# Pairing a minibinder with the edge of a cupin domain

An exposed β-strand poses an awkward chemical problem. Its backbone offers hydrogen bonds, but water already satisfies them, so a binder must replace that water while fitting its side chains to the surrounding surface. The target here, a cupin type-2 domain-containing protein from Pseudomonadota, presented such a strand, flanked by loops and a helical segment that mixed charged, polar and hydrophobic groups.

Target sequence: MAAAGPGADEHAPIKVTKAGSAASAAGPASYFTGTVRIDAPFQSDAPARVGGATVTFEPGARTAWHTHPLGQTLIVTAGAGRVQEWGKPAQEIRPGDIVWIPPGVKHWHGANATVAMSHIAIAEAVDGSPVTWLEQVSDAQYQGN

The starting minibinder, 74 residues long: SDEEEFQDLLRRAKRLVRLLNERLPGQFYSVKIPRDDDGRMVMSVVTMGGEVIVKGDKDTSDEELDRQAEEYVR

This is the structural model for those sequences.
Amino acid sequence: MAAAGPGADEHAPIKVTKAGSAASAAGPASYFTGTVRIDAPFQSDAPARVGGATVTFEPGARTAWHTHPLGQTLIVTAGAGRVQEWGKPAQEIRPGDIVWIPPGVKHWHGANATVAMSHIAIAEAVDGSPVTWLEQVSDAQYQGN
Amino acid sequence: SDEEEFQDLLRRAKRLVRLLNERLPGQFYSVKIPRDDDGRMVMSVVTMGGEVIVKGDKDTSDEELDRQAEEYVR
Repeated sequence: MAAAGPGADEHAPIKVTKAGSAASAAGPASYFTGTVRIDAPFQSDAPARVGGATVTFEPGARTAWHTHPLGQTLIVTAGAGRVQEWGKPAQEIRPGDIVWIPPGVKHWHGANATVAMSHIAIAEAVDGSPVTWLEQVSDAQYQGN
Repeated sequence: SDEEEFQDLLRRAKRLVRLLNERLPGQFYSVKIPRDDDGRMVMSVVTMGGEVIVKGDKDTSDEELDRQAEEYVR
């Protein structure tokens, strides 16, 4: 019988991480204001450098201001949210929206004031870090003041 | 200037993340550079879950930052 082709068994197996298999975690207070849950975290194996999670924000909850060295993609899955670049008006985001935040852009995202929001966040690491966190978003900043 | 200080702290944080990655491959880290209550920039390298690994400011030597990183990987 013909042998299997060269290299057939030399890769990591395809890995399925089942929905709900990772415990839900609270979003760290140093990165967020308000109540935030982190679910379904994922990280690729090298040489890929992508990672992410599902992030759920209660009304009024949001990230600190932050940047991503290779940008960030948000895919809104539920609720109603906001994203804002420093120095520009906030934008409303809704389920099905895809948000692209370019590298180095100082921004925040979170739920609007009355409705929770969930999104998948995806970012790539440079030298092992996908993010630089800055100051918290004050209530005045959140409200547009 | 504040921009020069920020870029220096960011460069130093990235160097520390590279060192951590060499010792603990495949992990991601957050960098934080907020201002504290006195307006000073404070740099931290943090696990994605929020554990502080290294903390310093413009006056912290690279040797001290490296000592903190080594303590974590040990």

All structures and binding outcomes described here came from computation rather than experiment.

In the starting model, the binder's first strand paired with the target through backbone hydrogen bonds, from binder V31 and I33 to target V131 and W133. The preceding binder loop set F28 among target Q43, R49, V50, A125 and P130, while the first helix lay against the target's D127–S129 loop and L134. Each trial made one or more replacements in the running best, initially this design, and was compared with it.

## Trial 1: Y29I

Y29I, in the binder loop leading into the first strand, scored far below the starting design. The backbone of Y29 had formed hydrogen bonds with target G128 and S129. With isoleucine, the binder could not be placed reliably, leaving no new contacts to interpret. Isoleucine branches right beside the backbone and may have disturbed the local conformation.

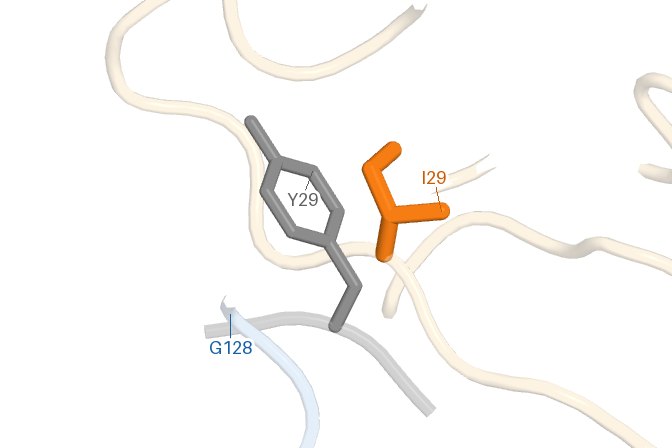
Y29I beside target G128, with the old side chain in gray, the new one in orange and the target in blue. In every panel, a dashed line is a polar contact in that particular model; some don't hold up in repeat predictions, and the text doesn't count them.

## Trial 2: F28V

Predicted binding was reduced by F28V, in the same binder loop. Phenylalanine had reached target Q43, R49, V50, A125 and P130, whereas valine kept only Q43 and P130. Binder G26 also lost its backbone hydrogen bond to target Q43, and binder M48 lost contact with target P130. Valine was probably too small to span this patch, and F28 stayed.

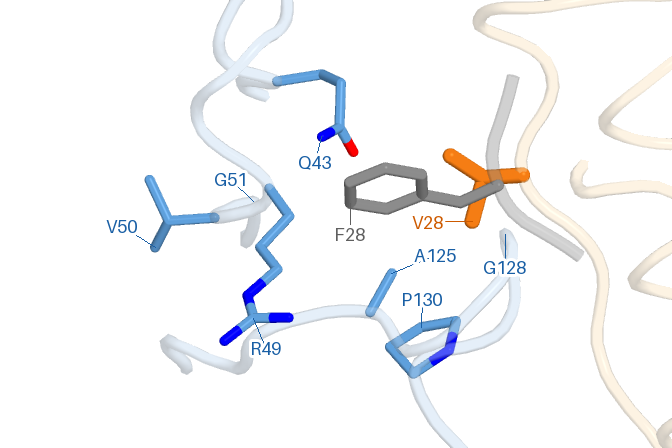
F28V among target Q43, R49, V50, A125 and P130.

## Trial 3: N21H

With N21H in the binder's first helix, the modelled interface improved. Asparagine had only grazed target D127 and G128, but histidine rested against both, and binder F28 gained contact with target G128. The broader imidazole ring may have fitted this loop more closely. The variant became the running best.

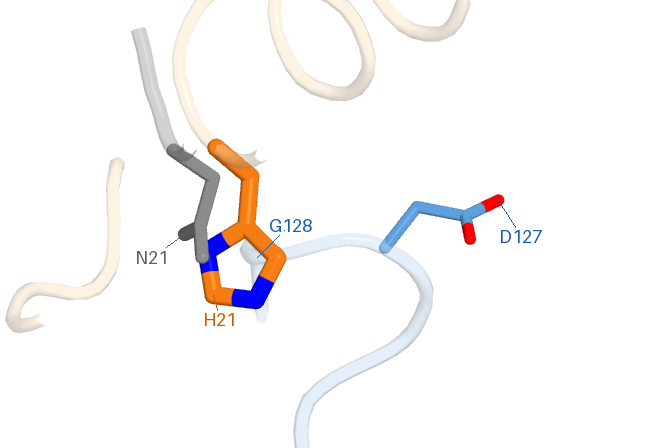
N21H next to target D127 and G128.

## Trial 4: Y29F

The loop replacement Y29F left predicted binding essentially unchanged. Phenylalanine kept the hydrogen bonds to target G128 and S129, which came from the binder's backbone. The tyrosine hydroxyl therefore seemed to contribute little, and the running best kept Y29.

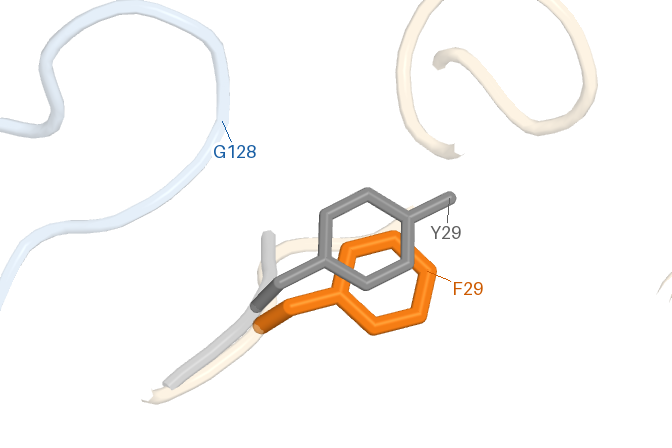
Y29F shown with target G128.

## Trial 5: I33Y

I33Y, in the binder's first strand, was expected to reduce affinity sharply. Both side chains lay against target T132, but tyrosine lost the backbone hydrogen bond that isoleucine had made with target W133. Accommodating the large ring plausibly pulled this end of the paired strands apart. I33 was retained.

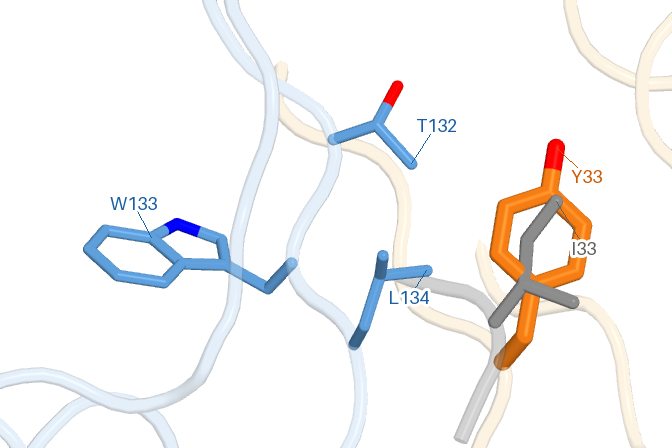
I33Y alongside target T132, W133 and L134.

## Trial 6: G26Y

G26Y, in the loop after the binder's first helix, scored about level with the running best. Like glycine, tyrosine formed a backbone hydrogen bond to target Q43, and its ring added no contact. The position apparently had room for bulk without rewarding it, and glycine stayed.

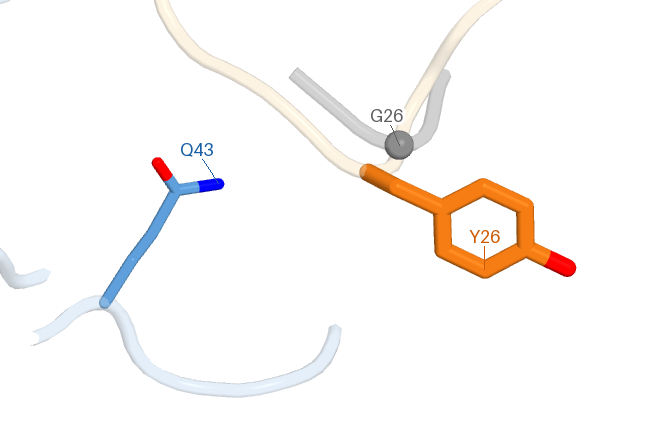
G26Y near target Q43.

## Trial 7: V46E

Predicted binding was greatly improved by V46E, in the binder's second strand. Valine had scarcely reached Y31, in the target's helical segment. Glutamate both lay against that tyrosine and formed a hydrogen bond with it. Its longer chain and terminal carboxylate probably suited a partner that offers a flat ring as well as a hydrogen-bond donor. V46E joined N21H in the running best.

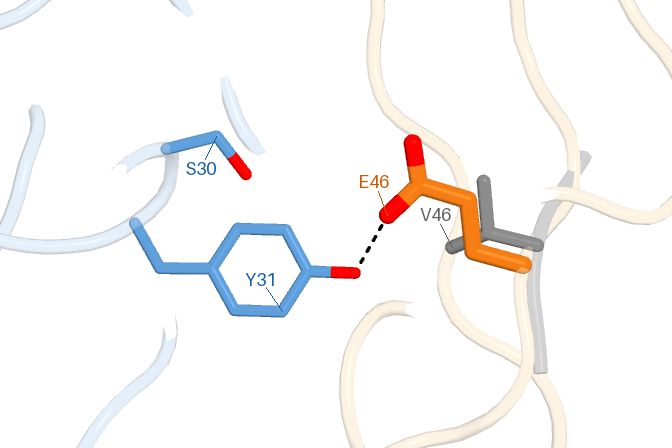
Binder V46E with target S30 and Y31.

## Trial 8: F28W

F28W made no appreciable difference to predicted binding. In the running best, this loop phenylalanine contacted target Q43, R49, A125, G128 and P130. Tryptophan kept all of those and extended to target V50 and G51. The wider footprint brought no benefit, perhaps because phenylalanine already covered the useful surface, and the replacement was not kept.

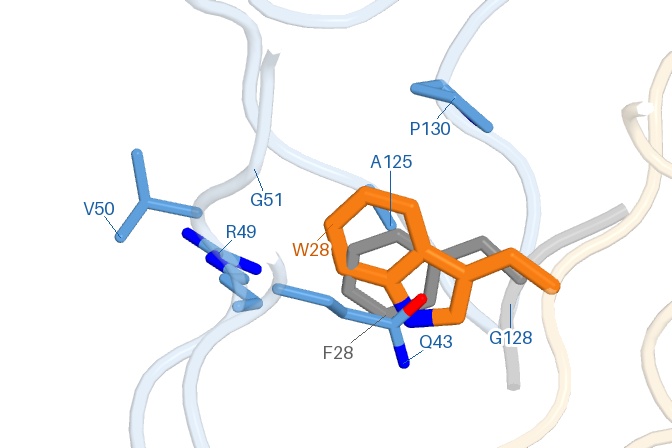
F28W amid target Q43, R49, V50, G51, A125, G128 and P130.

## Trial 9: Q27E+F28W

Together, the loop replacements Q27E+F28W scored on a par with the running best. Tryptophan again added target V50 and G51 to the patch covered by phenylalanine. Binder Q27 had brushed target Q43 and G128, while glutamate brushed only G128. Binder T47 also gained a backbone hydrogen bond to target Y31. These extra contacts yielded no net advantage, and neither replacement was carried forward.

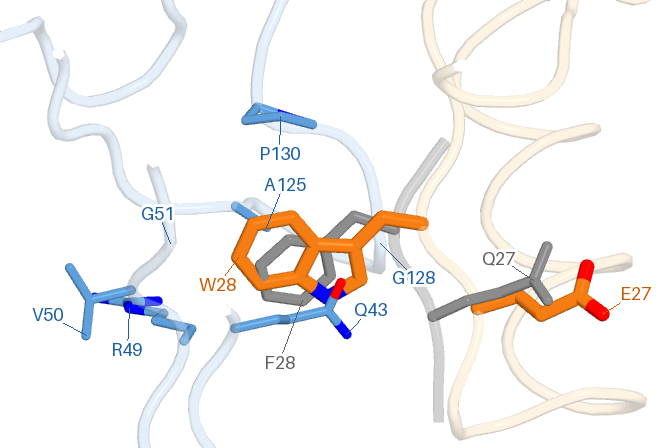
Q27E+F28W with target residues including Q43, R49, V50, G51 and G128.

## Trial 10: M48N

The modelled interface deteriorated with M48N, in the loop after the binder's second strand. Methionine had leaned on target P130. Asparagine gave up that contact and made only glancing approaches to target P28 and Y31. A flexible, nonpolar side chain likely matched the proline ring better than a short, polar amide, and M48 remained.

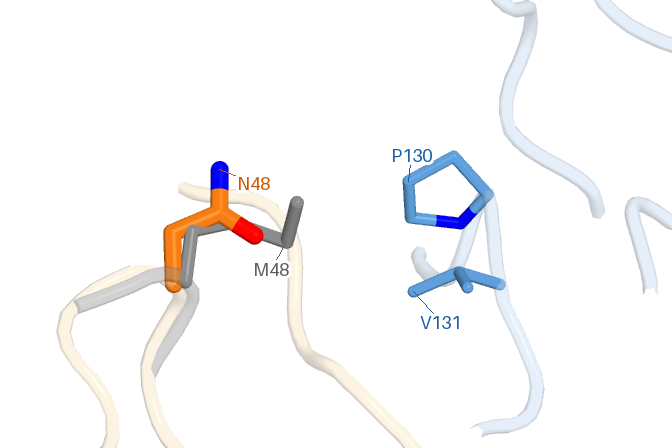
M48N near target P130 and V131.

## Trial 11: V17R+F28T

V17R+F28T, which changed the binder's first helix and the following loop, scored far below the running best. V17 had sat against target G128 and S129, and F28 had covered the patch around target A125 and P130. No dependable arrangement of the complex emerged for the variant. Arginine may have crowded the target loop, or threonine may have been too small, as valine seemed to be. Their effects could not be separated, and both were dropped.

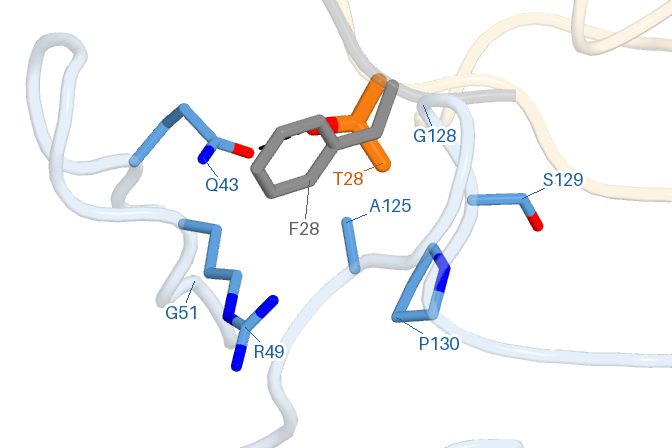
The F28T replacement among target Q43, R49, G51, A125, G128, S129 and P130.

## Trial 12: S30W

S30W, in the binder's first strand, strongly reduced predicted binding. Serine had been in marginal contact with target Y31, S129, V131 and W133. Tryptophan pressed against target Y31, P130, V131 and W133, but other interactions disappeared: binder G26 with target Q43, binder F28 with target G128, and binder M48 with target P130. The indole seemingly acted as a wedge that displaced its neighbours. Serine was kept.

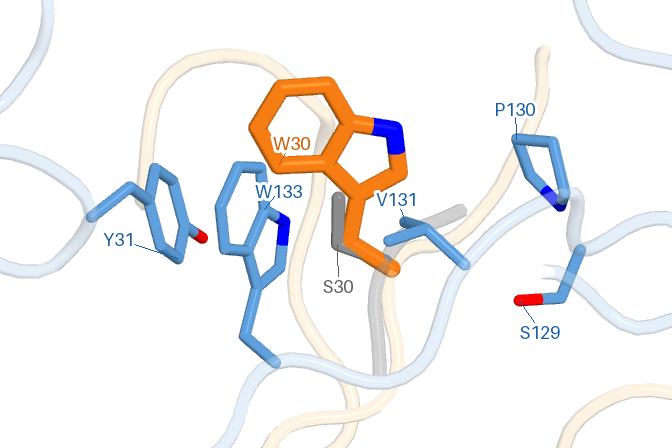
Binder S30W with target Y31, S129, P130, V131 and W133.

## Trial 13: Y29F+P34V

The pair Y29F+P34V was expected to enhance affinity. Binder F29 preserved the backbone hydrogen bonds to target G128 and S129. In the binder's first strand, proline had hardly met target L134, whereas valine settled against it. Valine favors strands and offers a hydrophobic partner for leucine. Since Y29F alone had been neutral in an earlier background, P34V was the likelier contributor, although it was never tested by itself. Both entered the running best.

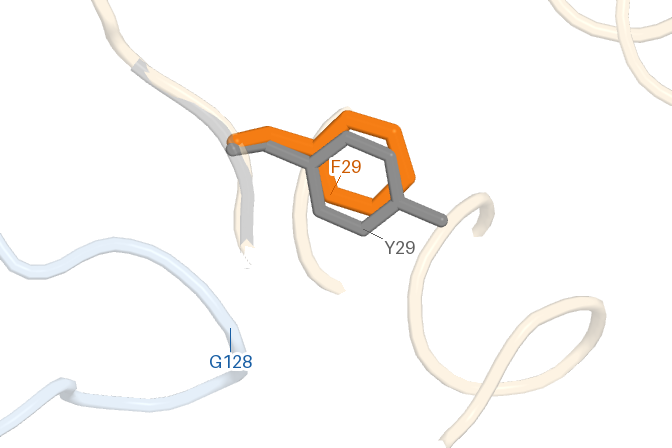
The Y29F replacement beside target G128.

## Trial 14: Q27N

Predicted binding held steady with Q27N. Both glutamine and the shorter asparagine merely skimmed target Q43 and G128, suggesting that this binder loop side chain did little at the interface. Q27 stayed in place.

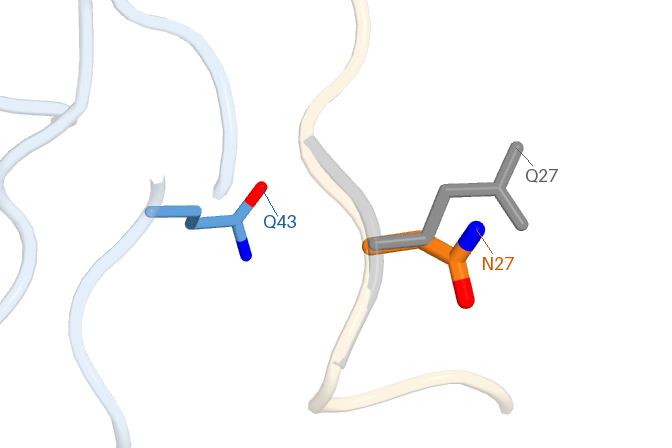
Q27N near target Q43.

## Trial 15: V31I

V31I, in the binder's first strand, scored about the same as the running best. Isoleucine retained the backbone hydrogen bonds to target V131 and W133 and the contact with T132, and it also reached S129. The strand pairing probably mattered more than the extra carbon, and the replacement was not adopted.

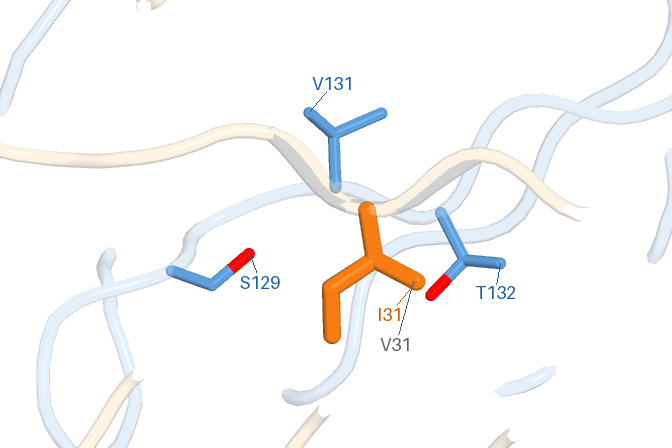
Binder V31I alongside target S129, V131 and T132.

## Trial 16: K32L

Next along that strand, K32L left predicted affinity much as it was. Lysine and leucine each lay against target W133. Lysine's hydrocarbon stem can cover an aromatic ring much as leucine does, so the positive charge appeared dispensable in this background. The running best retained K32.

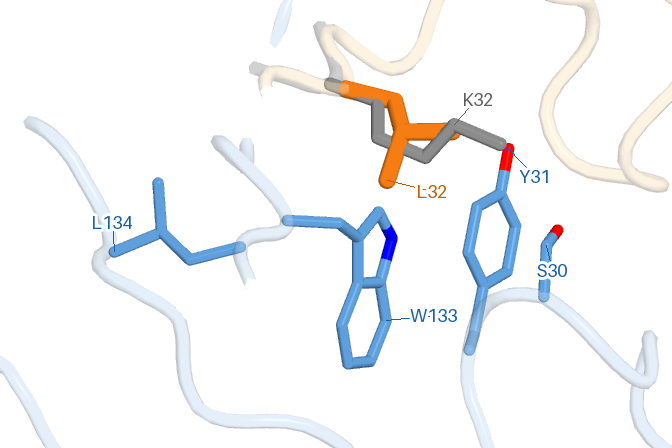
K32L with target S30, Y31, W133 and L134.

## Trial 17: R18H

The first-helix replacement R18H scored roughly level with the running best. Arginine had rested against target D127 and formed a salt bridge with it, while histidine made only faint contact. The contacts did not explain why this loss was tolerated, although salt bridges near water often yield little net energy. R18 was kept.

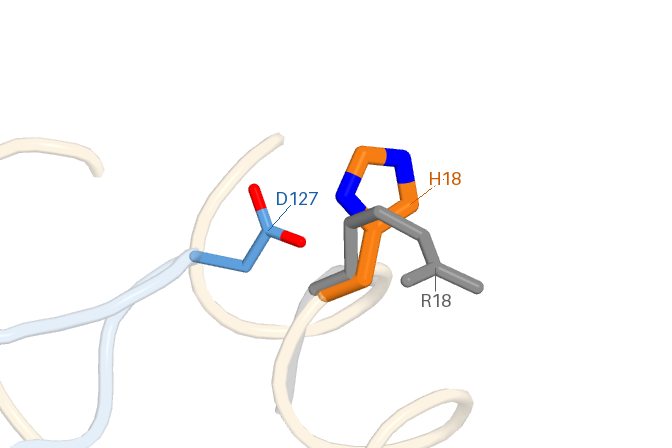
R18H next to target D127.

## Trial 18: H21N+F28H

With H21N+F28H, predicted binding was effectively unchanged. In the binder's helix, asparagine now maintained histidine's contacts with target D127 and G128, which it had only grazed in the starting design. The advantage of H21 may thus have depended on its surroundings. In the binder's loop, H28 kept target Q43, A125 and G128 but lost R49 and P130. A smaller ring apparently sufficed in this combination, though neither replacement was carried forward.

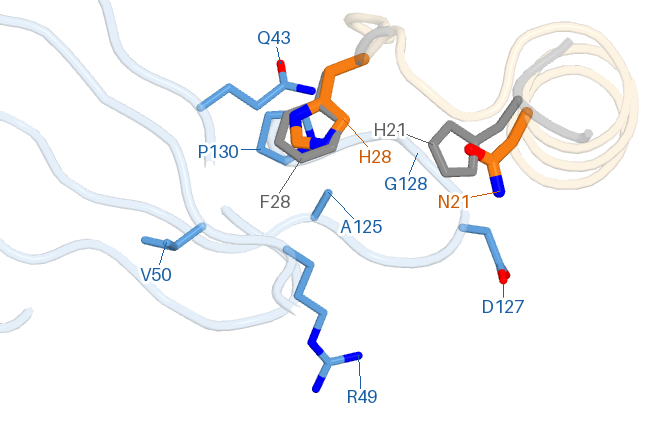
H21N+F28H with target Q43, R49, A125, D127, G128 and P130.

## Trial 19: F29L+V31L

F29L+V31L, spanning the junction of the binder's loop and first strand, scored neither clearly above nor below the running best. L29 preserved the backbone hydrogen bonds to target G128 and S129. L31 preserved those to target V131 and W133, along with the T132 contact. Position 29 therefore did not seem to need a ring, and the earlier isoleucine result more plausibly reflected where that side chain branches. The pair was not adopted.

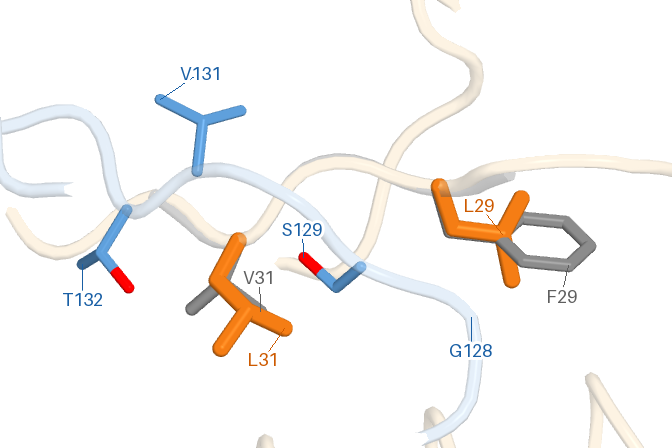
F29L+V31L alongside target G128, S129, V131 and T132.

## The overall best

The best design of the series carried N21H+Y29F+P34V+V46E. It scored far above the starting design, and its interface was predicted with confidence.

Its sequence: SDEEEFQDLLRRAKRLVRLLHERLPGQFFSVKIVRDDDGRMVMSVETMGGEVIVKGDKDTSDEELDRQAEEYVR

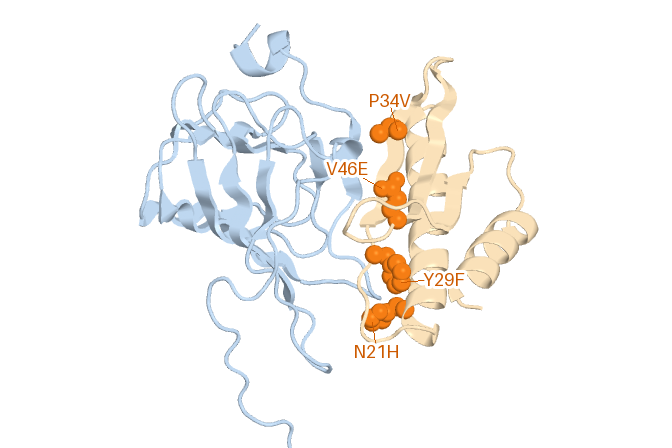
The whole final complex, with the target in pale blue, the binder in pale orange and the side chains that differ from the start as orange spheres.

## What this target wants from a binder

The predictions favored an intact run of backbone hydrogen bonds, from binder positions 29, 31 and 33 to target G128, S129, V131 and W133. Position 29 accepted tyrosine, phenylalanine or, in a paired replacement, leucine. Position 31 accepted the aliphatic side chains tried, and position 33 preferred isoleucine to tyrosine.

Around that pairing, the models most clearly favored glutamate at binder position 46, within hydrogen-bonding reach of target Y31. They also favored a ring at binder position 28 for the patch around target Q43 and A125, and nonpolar methionine at binder position 48 for target P130. Binder V34 probably helped against target L134, while the benefit of binder H21 beside target D127 and G128 appeared to depend on context.

The predictions argued against isoleucine at binder position 29, a small branched residue at 28, a bulky aromatic at 30 or 33, and a short amide at 48. Arginine at 17 remained suspect but was never tested alone, and the replacements tried at 18, 26, 27 and 32 made little difference. Added bulk was often neutral, and it lowered predicted binding where it came at the cost of existing backbone hydrogen bonds.